# Binding around a loop phenylalanine of 5-formyltetrahydrofolate cyclo-ligase

A phenylalanine on a loop, next to an arginine, distinguished the site studied on 5-formyltetrahydrofolate cyclo-ligase from Cyclobacteriaceae. The site also included a helix rich in arginine and lysine, and a small hydrophobic patch.

Target sequence: MDKEALRLAYRKRRRELSREQIRDFSAEMTAQFLEYLKSHQEIRHIHLFLPIDRFHEVDTFPLFYTLQEKGYFLYTSQVNKTADQLETLDISGIRGFESGDWGIPVPIDAKKCAPDSIQMVLIPLLAFDVKGFRIGYGKGYYDKFLAGLDQCTMKVGLSFFLPERTIPTEPHDIPLDLCIVPGQIFHFNT

Starting minibinder, 89 residues: MVEELLKEMAEELKEELKNVKDLDIYVYTDKDNKLYVELIASENQAIVINAYDDDDGIGGIDEITEEQKKKLKELVKKYQKKIEEVVSQ

Predicted complex (target, then binder):
Amino acid sequence: MDKEALRLAYRKRRRELSREQIRDFSAEMTAQFLEYLKSHQEIRHIHLFLPIDRFHEVDTFPLFYTLQEKGYFLYTSQVNKTADQLETLDISGIRGFESGDWGIPVPIDAKKCAPDSIQMVLIPLLAFDVKGFRIGYGKGYYDKFLAGLDQCTMKVGLSFFLPERTIPTEPHDIPLDLCIVPGQIFHFNT
Amino acid sequence: MVEELLKEMAEELKEELKNVKDLDIYVYTDKDNKLYVELIASENQAIVINAYDDDDGIGGIDEITEEQKKKLKELVKKYQKKIEEVVSQ
Repeated sequence: MDKEALRLAYRKRRRELSREQIRDFSAEMTAQFLEYLKSHQEIRHIHLFLPIDRFHEVDTFPLFYTLQEKGYFLYTSQVNKTADQLETLDISGIRGFESGDWGIPVPIDAKKCAPDSIQMVLIPLLAFDVKGFRIGYGKGYYDKFLAGLDQCTMKVGLSFFLPERTIPTEPHDIPLDLCIVPGQIFHFNT
Repeated sequence: MVEELLKEMAEELKEELKNVKDLDIYVYTDKDNKLYVELIASENQAIVINAYDDDDGIGGIDEITEEQKKKLKELVKKYQKKIEEVVSQ
């Protein structure tokens, strides 16, 4: 199955999740991620995507607020259309989010920053495979972003669904280090 | 039959929205045969629409005009009705 066919299939699968399922699965994955961090106390600088509700994405807001309360340094991205790339925002101390166009969360009073301190990135995806390769939304922003980070930066997926056996890959695709699914964590290259 | 209607709709959308550079178009039904259209221009410029949910209405893509959004709503309702006719046969 080619990448576009997989994107369509997984958009349909996500659409079919109820709001209750998204909430419950996201809460479970949040708890799994927090438990993982207890064993990795050196990680204090975490970049995370903000969910777009109408795409039925993993709800990362409970995770964000929990990490903020625990004093983590937190980052997210926004698209810089002029530069055609992601730019990094420091969201550690923000008061909250407001709705932007079509419900995109906009962090209130976030400041642009360099991504140099990021130790871990939570990466949005539609699907992944048993080798840690992922299919994103198809615009390539995260692959470009990840390519500019330290190779030691940990790449973490959050997925409602189990992995594919294999997905199509390209030479410059950057695999995940692990992916959290409700009830399970997949580690790659162990 | 339903897959033929989805292909037909995707082609019509591609022509209607040809002014939008690098637009990805996804047209599908859920398990209840509700039609969804997802239009993706960038990570944060996208539209998700179906015939029934006002709350999941038109999002935002800068290059898509208000007139085009109105046509999108009309097309979604048109094809939803066609899908329902095919399924009821």

Each design was made from the best binder then available, called the parent, and compared with it. All structures and changes in binding were computational predictions, and none was checked by measurement.

## The first strand and the interface rim

The binder with D22Y/D30Y/G57Y was predicted to underperform the parent by a wide margin. In the parent, the backbones of loop residues Asp22 and Gly57 hydrogen-bonded to target Lys139 and Arg54, respectively, while Asp30 on the first strand lay against target Glu16. The variant could not be placed reliably on the target. Three large rings may have been hard to accommodate, but no single replacement could be blamed, and none was kept.

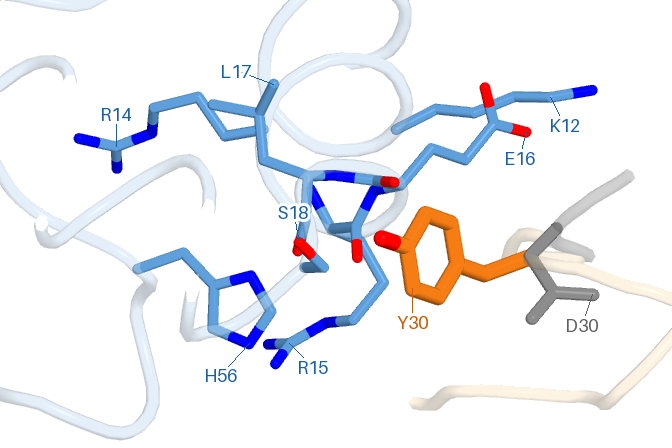
D30Y is overlaid on the parent's pose near target Lys12, Arg15 and Glu16, with the old side chain gray, the new one orange and target residues blue. Here and below, any dashes link polar atoms that lie close in one sampled model; some don't hold up in repeat predictions, and the text doesn't count them.

Engineered into the parent, Y28W/A41V/Q45M greatly loosened predicted binding. Binder Tyr28 had rested on Leu8, Arg11, Lys12 and Arg15 of the target helix and hydrogen-bonded to Arg15. Binder Ala41 had grazed target Lys139, and Gln45 had hydrogen-bonded to target Lys81. Tryptophan lacks the tyrosine hydroxyl and methionine the glutamine amide, so both bonds were plausibly at risk, although no dependable complex emerged to show it. The parent stood.

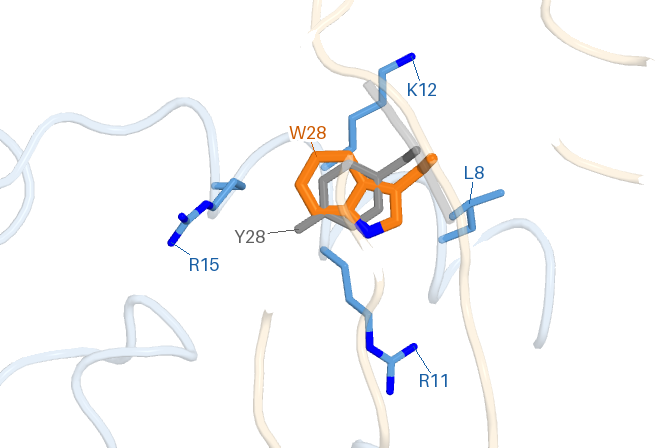
Y28W is shown with target Leu8, Arg11, Lys12 and Arg15.

With Y28W/Q45F/G59I, the binder's affinity was expected to fall sharply. The same two hydrogen-bonding residues were replaced, along with Gly59, a loop residue that skimmed target Arg54 and Trp102. A branched isoleucine could have restricted that loop. The binding orientation was again uncertain and the design was dropped; the effect of Y28W could not be separated from those of its companions.

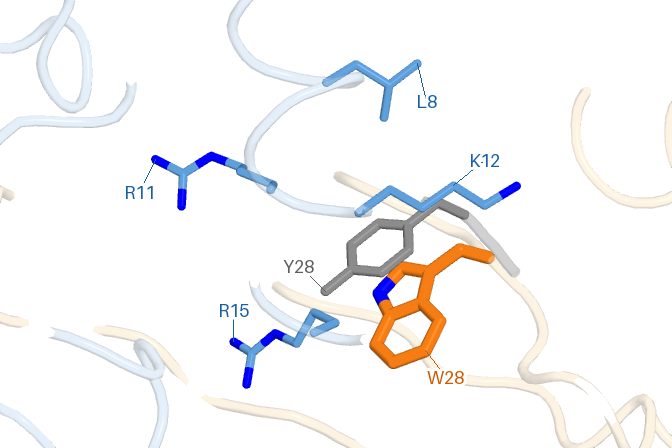
Y28W in this design appears beside target Leu8, Arg11, Lys12 and Arg15.

The computed affinity conferred by D22W/D24Q/D56W trailed far behind the parent's. The binder had held target Lys139 through the Asp22 backbone and a salt bridge from Asp24, while its Asp56 brushed target Arg54. Removing three negative charges probably reduced attraction to this basic surface, though the modelled complex was too uncertain to interpret. The aspartates stayed.

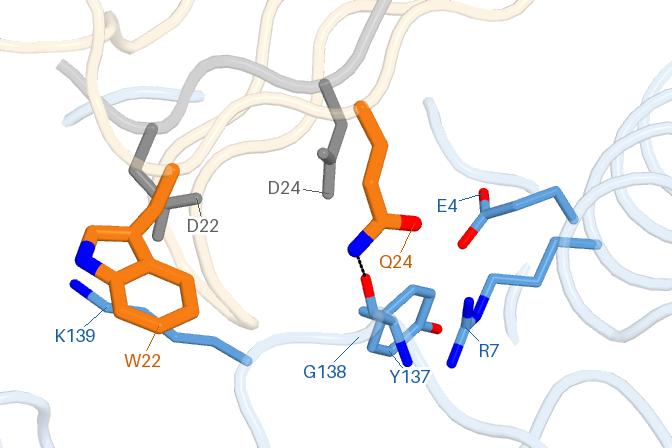
D24Q and D22W are shown near target Glu4, Arg7, Tyr137 and Lys139.

## The strands and the loop facing the hydrophobic patch

The E43Q/V48A/D56S mutant was classified by prediction as affinity-reducing. Binder Gln43 met target Val79 and Tyr141 as the glutamate had, and Ala48 on the third strand still reached target Arg54 and Phe55. Binder Ser56 lost a marginal contact with Arg54, whereas Ser42 gained one with target Tyr141. These modest shifts did not clearly explain the decline, and the design was set aside.

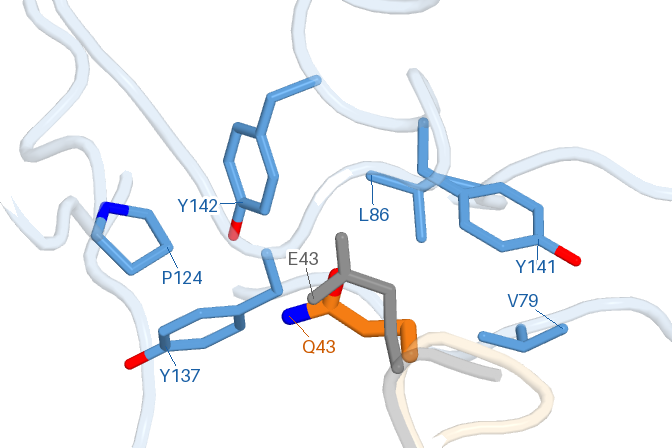
E43Q is shown among target Val79, Tyr137, Tyr141 and Tyr142.

The binder with E38P/E43F/D62Y was predicted to bind far less well than the parent. Glu38, on the binder's second strand, had formed salt bridges with target Arg11 and Arg15 and leaned on target Phe55. Proline removes that charge and generally disrupts strands, making it a plausible cause. However, the design also put rings at position 43, facing target Val79 and Tyr141, and position 62, near target Lys81. It yielded no credible bound arrangement and was discarded.

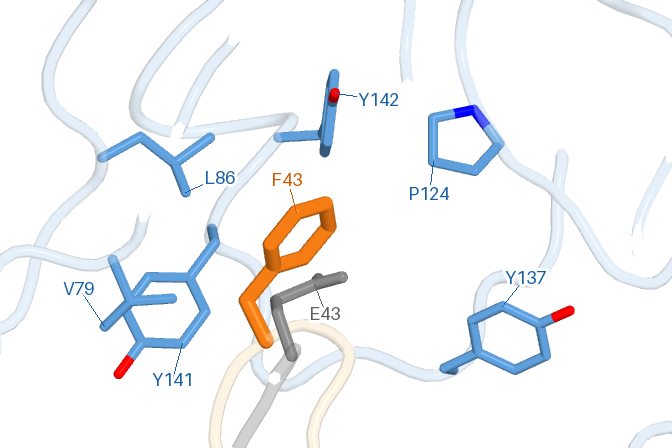
E43F is drawn with target Val79, Tyr137, Tyr141 and Tyr142.

Introduced into the parent, Y28F/K31R/E63K severely loosened modelled binding. Phenylalanine kept the ring of binder Tyr28 but lacked a hydroxyl to offer target Arg15. In the binder's loops, the Lys31 backbone had bonded to target Glu16, and Glu63 had just reached target Lys81, which might repel a lysine. With no reliable complex, these explanations remained conjectures, and the parent was kept.

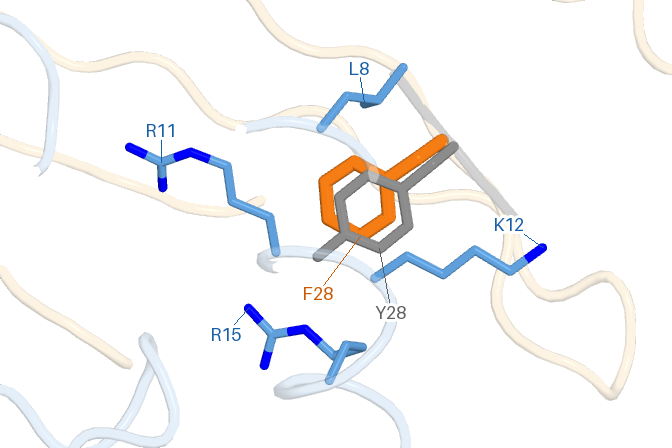
Y28F is overlaid on the parent's pose beside target Leu8, Arg11, Lys12 and Arg15.

When the binder carried V48A alone, its predicted affinity fell. Valine had contacted both Arg54 and Phe55 of the target, whereas alanine reached only Phe55. Elsewhere, binder Asp30 and Asn44 lost contact with target Glu16 and Ile104, respectively, while binder Ser42 and Ile58 gained target Tyr141 and Trp102. In this background the smaller side chain apparently covered the target loop less well, and valine was retained.

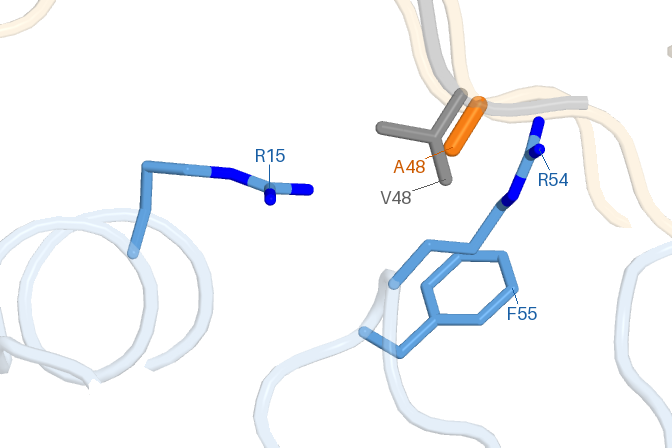
V48A is shown with target Arg15, Arg54 and Phe55.

The predicted affinity conferred by E43P far exceeded that of the parent. In the loop joining the binder's second and third strands, proline sat against target Val79 and Tyr141, as glutamate had. The contacts did not explain the gain, and binder Ile40 even lost its backbone hydrogen bond to target Lys139. Proline may have stiffened the turn while presenting a compact, uncharged surface to the hydrophobic patch. This design became the parent.

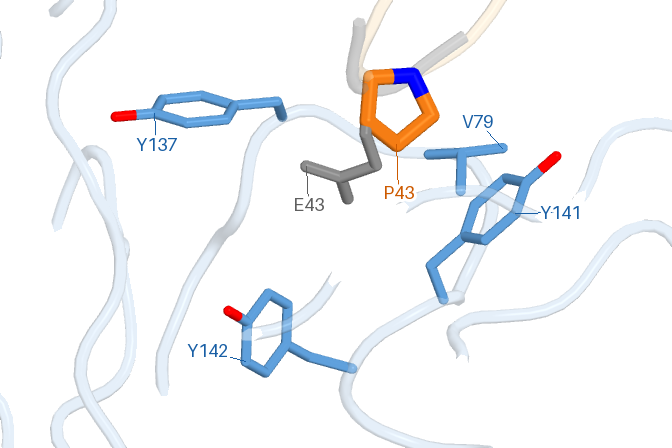
E43P appears beside target Val79, Tyr137, Tyr141 and Tyr142.

Prediction classed the P43I/Q45E/A46S mutant as strongly affinity-reducing. Binder Ile43 still met target Val79 and Tyr141. On the third strand, Glu45 formed a salt bridge with target Lys81 and lay against target Trp102, both only grazed by the parent's glutamine. Binder Ser46, like alanine, bonded to target Arg54 and touched Phe55. Nothing in these contacts accounted for the loss, which might have reflected a more flexible turn or the cost of burying polar groups. The design was rejected.

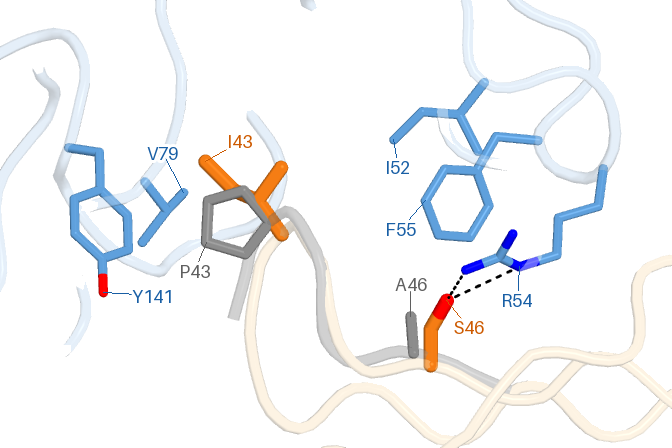
P43I and A46S are shown with target Arg54, Phe55, Val79 and Tyr141.

The binder with A41L was computed to underperform the parent. Leucine on the second strand only skimmed target Lys139, as alanine had. The added bulk brought no new interaction, and the contacts left the decline unexplained. Alanine stayed.

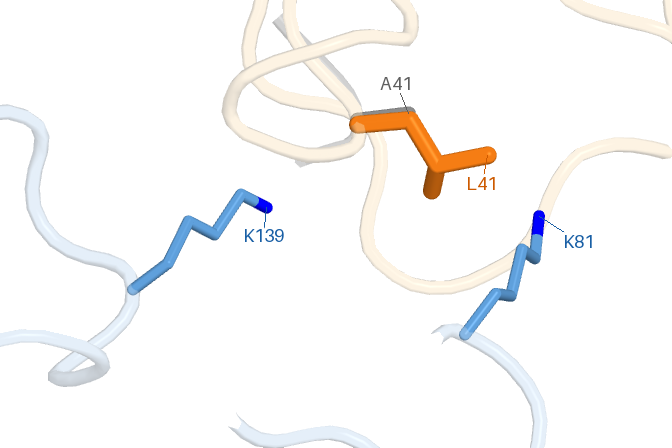
A41L is drawn near target Lys81 and Lys139.

## The sheet over the target's arginines and phenylalanine

Built into the parent, Y36W/N44Q/G60A roughly preserved predicted binding. Trp36 on the binder's second strand rested on target Arg15, as tyrosine had. Binder Gln44 kept asparagine's contacts with target Val79 and Ile104 and added a hydrogen bond to the Val79 backbone, while Ala60 lost glycine's faint contact with target Trp102. Binder Asp22 and Asp53 gained salt bridges to target Lys139 and Arg54, respectively, and the binder's Val48 backbone bonded to Arg54. The extra contacts brought no clear advantage, so the parent remained.

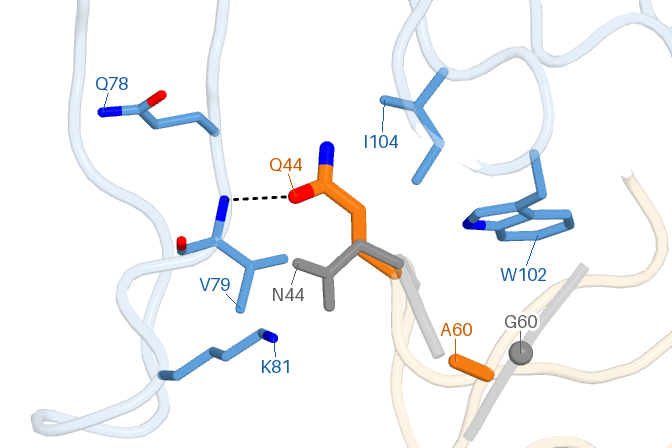
N44Q and G60A are shown among target Val79, Lys81, Trp102 and Ile104.

With E38Y, the binder's affinity was expected to drop steeply. Glutamate had bridged target Arg11 and Arg15 beside Phe55, and the tyrosine variant found no well-defined position on the target. This single replacement suggested that the arginine pair needed a carboxylate, or had no room for a ring. Glu38 was retained.

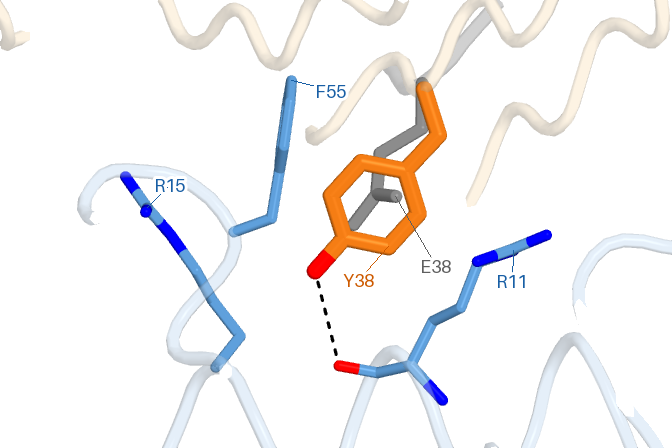
E38Y appears with target Arg11, Arg15 and Phe55.

The modelled affinity conferred by Y36W/V48A/G60L exceeded the parent's. Binder Trp36 spanned target Arg15 and Arg54, where tyrosine had reached only Arg15. Binder Ala48 kept valine's contacts with target Arg54 and Phe55 and added a backbone hydrogen bond to Arg54, while Leu60, like glycine, merely brushed target Trp102. Binder Asp53 gained a salt bridge to Arg54, and Lys31 settled against target Glu16. Since V48A alone had been unfavorable earlier and Y36W had appeared in a neutral design, the smaller residue may have made room for the indole to meet Arg54, though a role for Leu60 could not be excluded. All three were carried forward.

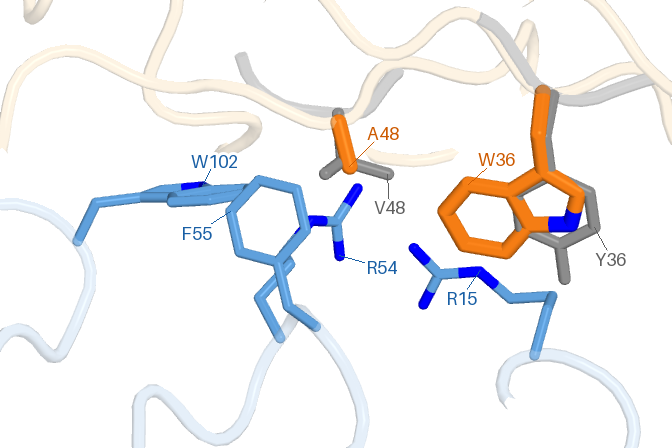
V48A and Y36W are shown with target Arg15, Arg54, Phe55 and Trp102.

The W36Y/I47L/A48V mutant was classified computationally as strongly affinity-reducing. Target Arg54 lost its contact with binder position 36, its hydrogen bond to the backbone at 48 and its salt bridge with binder Asp53. Binder Leu47 grazed target Phe55 just as isoleucine had. The result supported a pairing of Trp36 with Ala48, although I47L might also have contributed. The parent stood.

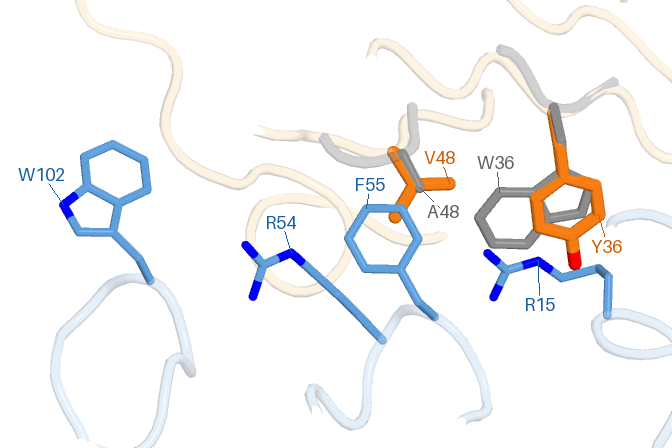
A48V and W36Y are drawn beside target Arg15, Arg54, Phe55 and Trp102.

The binder with L39F was predicted to fall far short of the parent. Neither side chain at this second-strand position made lasting contact with the target, yet binder Trp36 lost touch with target Arg54. The larger ring may have disturbed the binder's own packing and so shifted its binding face. Leucine was kept.

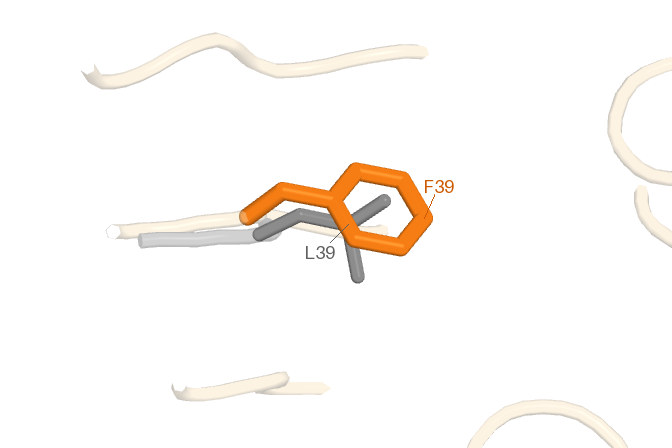
L39F is shown with no target residue close enough to be drawn.

Engineered into the parent, D30G/A46G/D53N loosened computed binding. Binder Asp30 and Ala46 had rested on target Glu16 and Phe55, respectively, which the glycines scarcely reached. Binder Asn53 lost aspartate's salt bridge to target Arg54, and Trp36 also parted from that arginine. A new contact between binder Gln45 and target Trp102 apparently did not compensate, and the design was dropped.

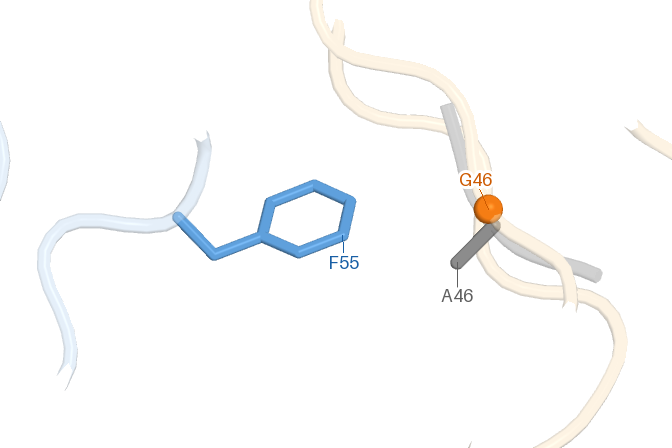
A46G appears beside target Phe55.

When the binder carried I40V, its predicted affinity held about steady. Isoleucine on the second strand had lain against target Arg11 and Phe55 and bonded through its backbone to target Lys139, whereas valine only skimmed target Arg11, Tyr137 and Lys139. The contacts did not explain why so little changed. With nothing gained, Ile40 stayed.

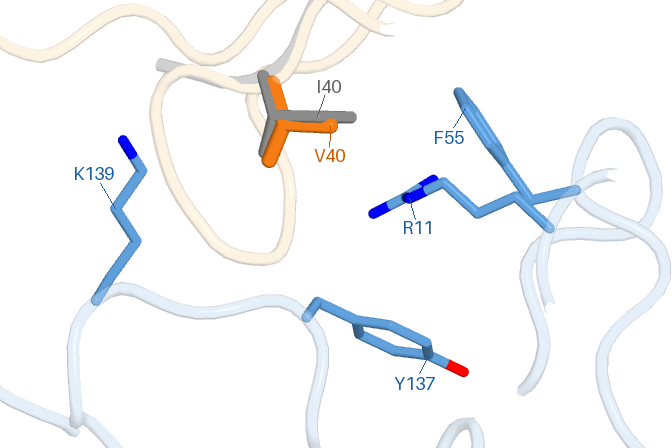
I40V is shown with target Arg11, Phe55, Tyr137 and Lys139.

## The interface as a whole

The best design carried Y36W/E43P/V48A/G60L. It was predicted to bind far better than the starting minibinder, and its interface was modelled with confidence.

Final sequence: MVEELLKEMAEELKEELKNVKDLDIYVYTDKDNKLWVELIASPNQAIAINAYDDDDGIGLIDEITEEQKKKLKELVKKYQKKIEEVVSQ

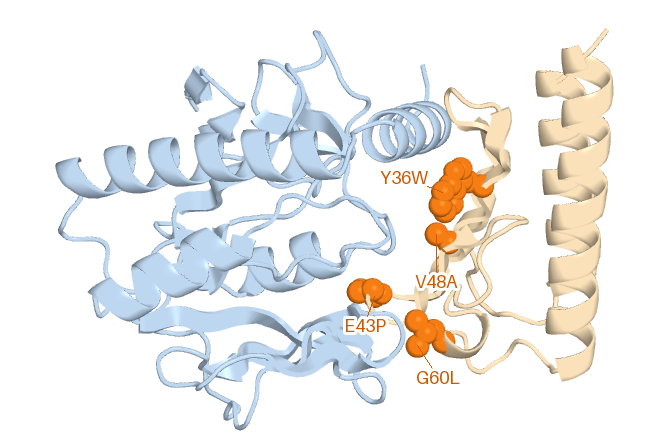
The final complex is shown with the target pale blue, the binder pale orange and the side chains that differ from the start as orange spheres.

The predictions favored a binder that met this basic site with acidic and aromatic side chains. Binder Glu38 paired with target Arg11 and Arg15, and both designs that replaced it fared far worse. Binder Asp22 and Asp24 held target Lys139, Asp53 held target Arg54, and Asp62 held target Lys81. Binder Tyr26 and Tyr28 lay along the target helix, although the former was never varied and the latter only in combinations.

The gains came from proline at binder position 43, against target Val79 and Tyr141, and from a large aromatic at 36 with a small residue at 48 around target Arg54, introduced together with Leu60. Binder Ala46 and Ile40 helped cover target Phe55, with valine tolerated at 40. The predictions disfavored added bulk at binder positions 39 and 41, as well as combinations that removed acidic residues, replaced Tyr28 or placed large rings in the rim loops.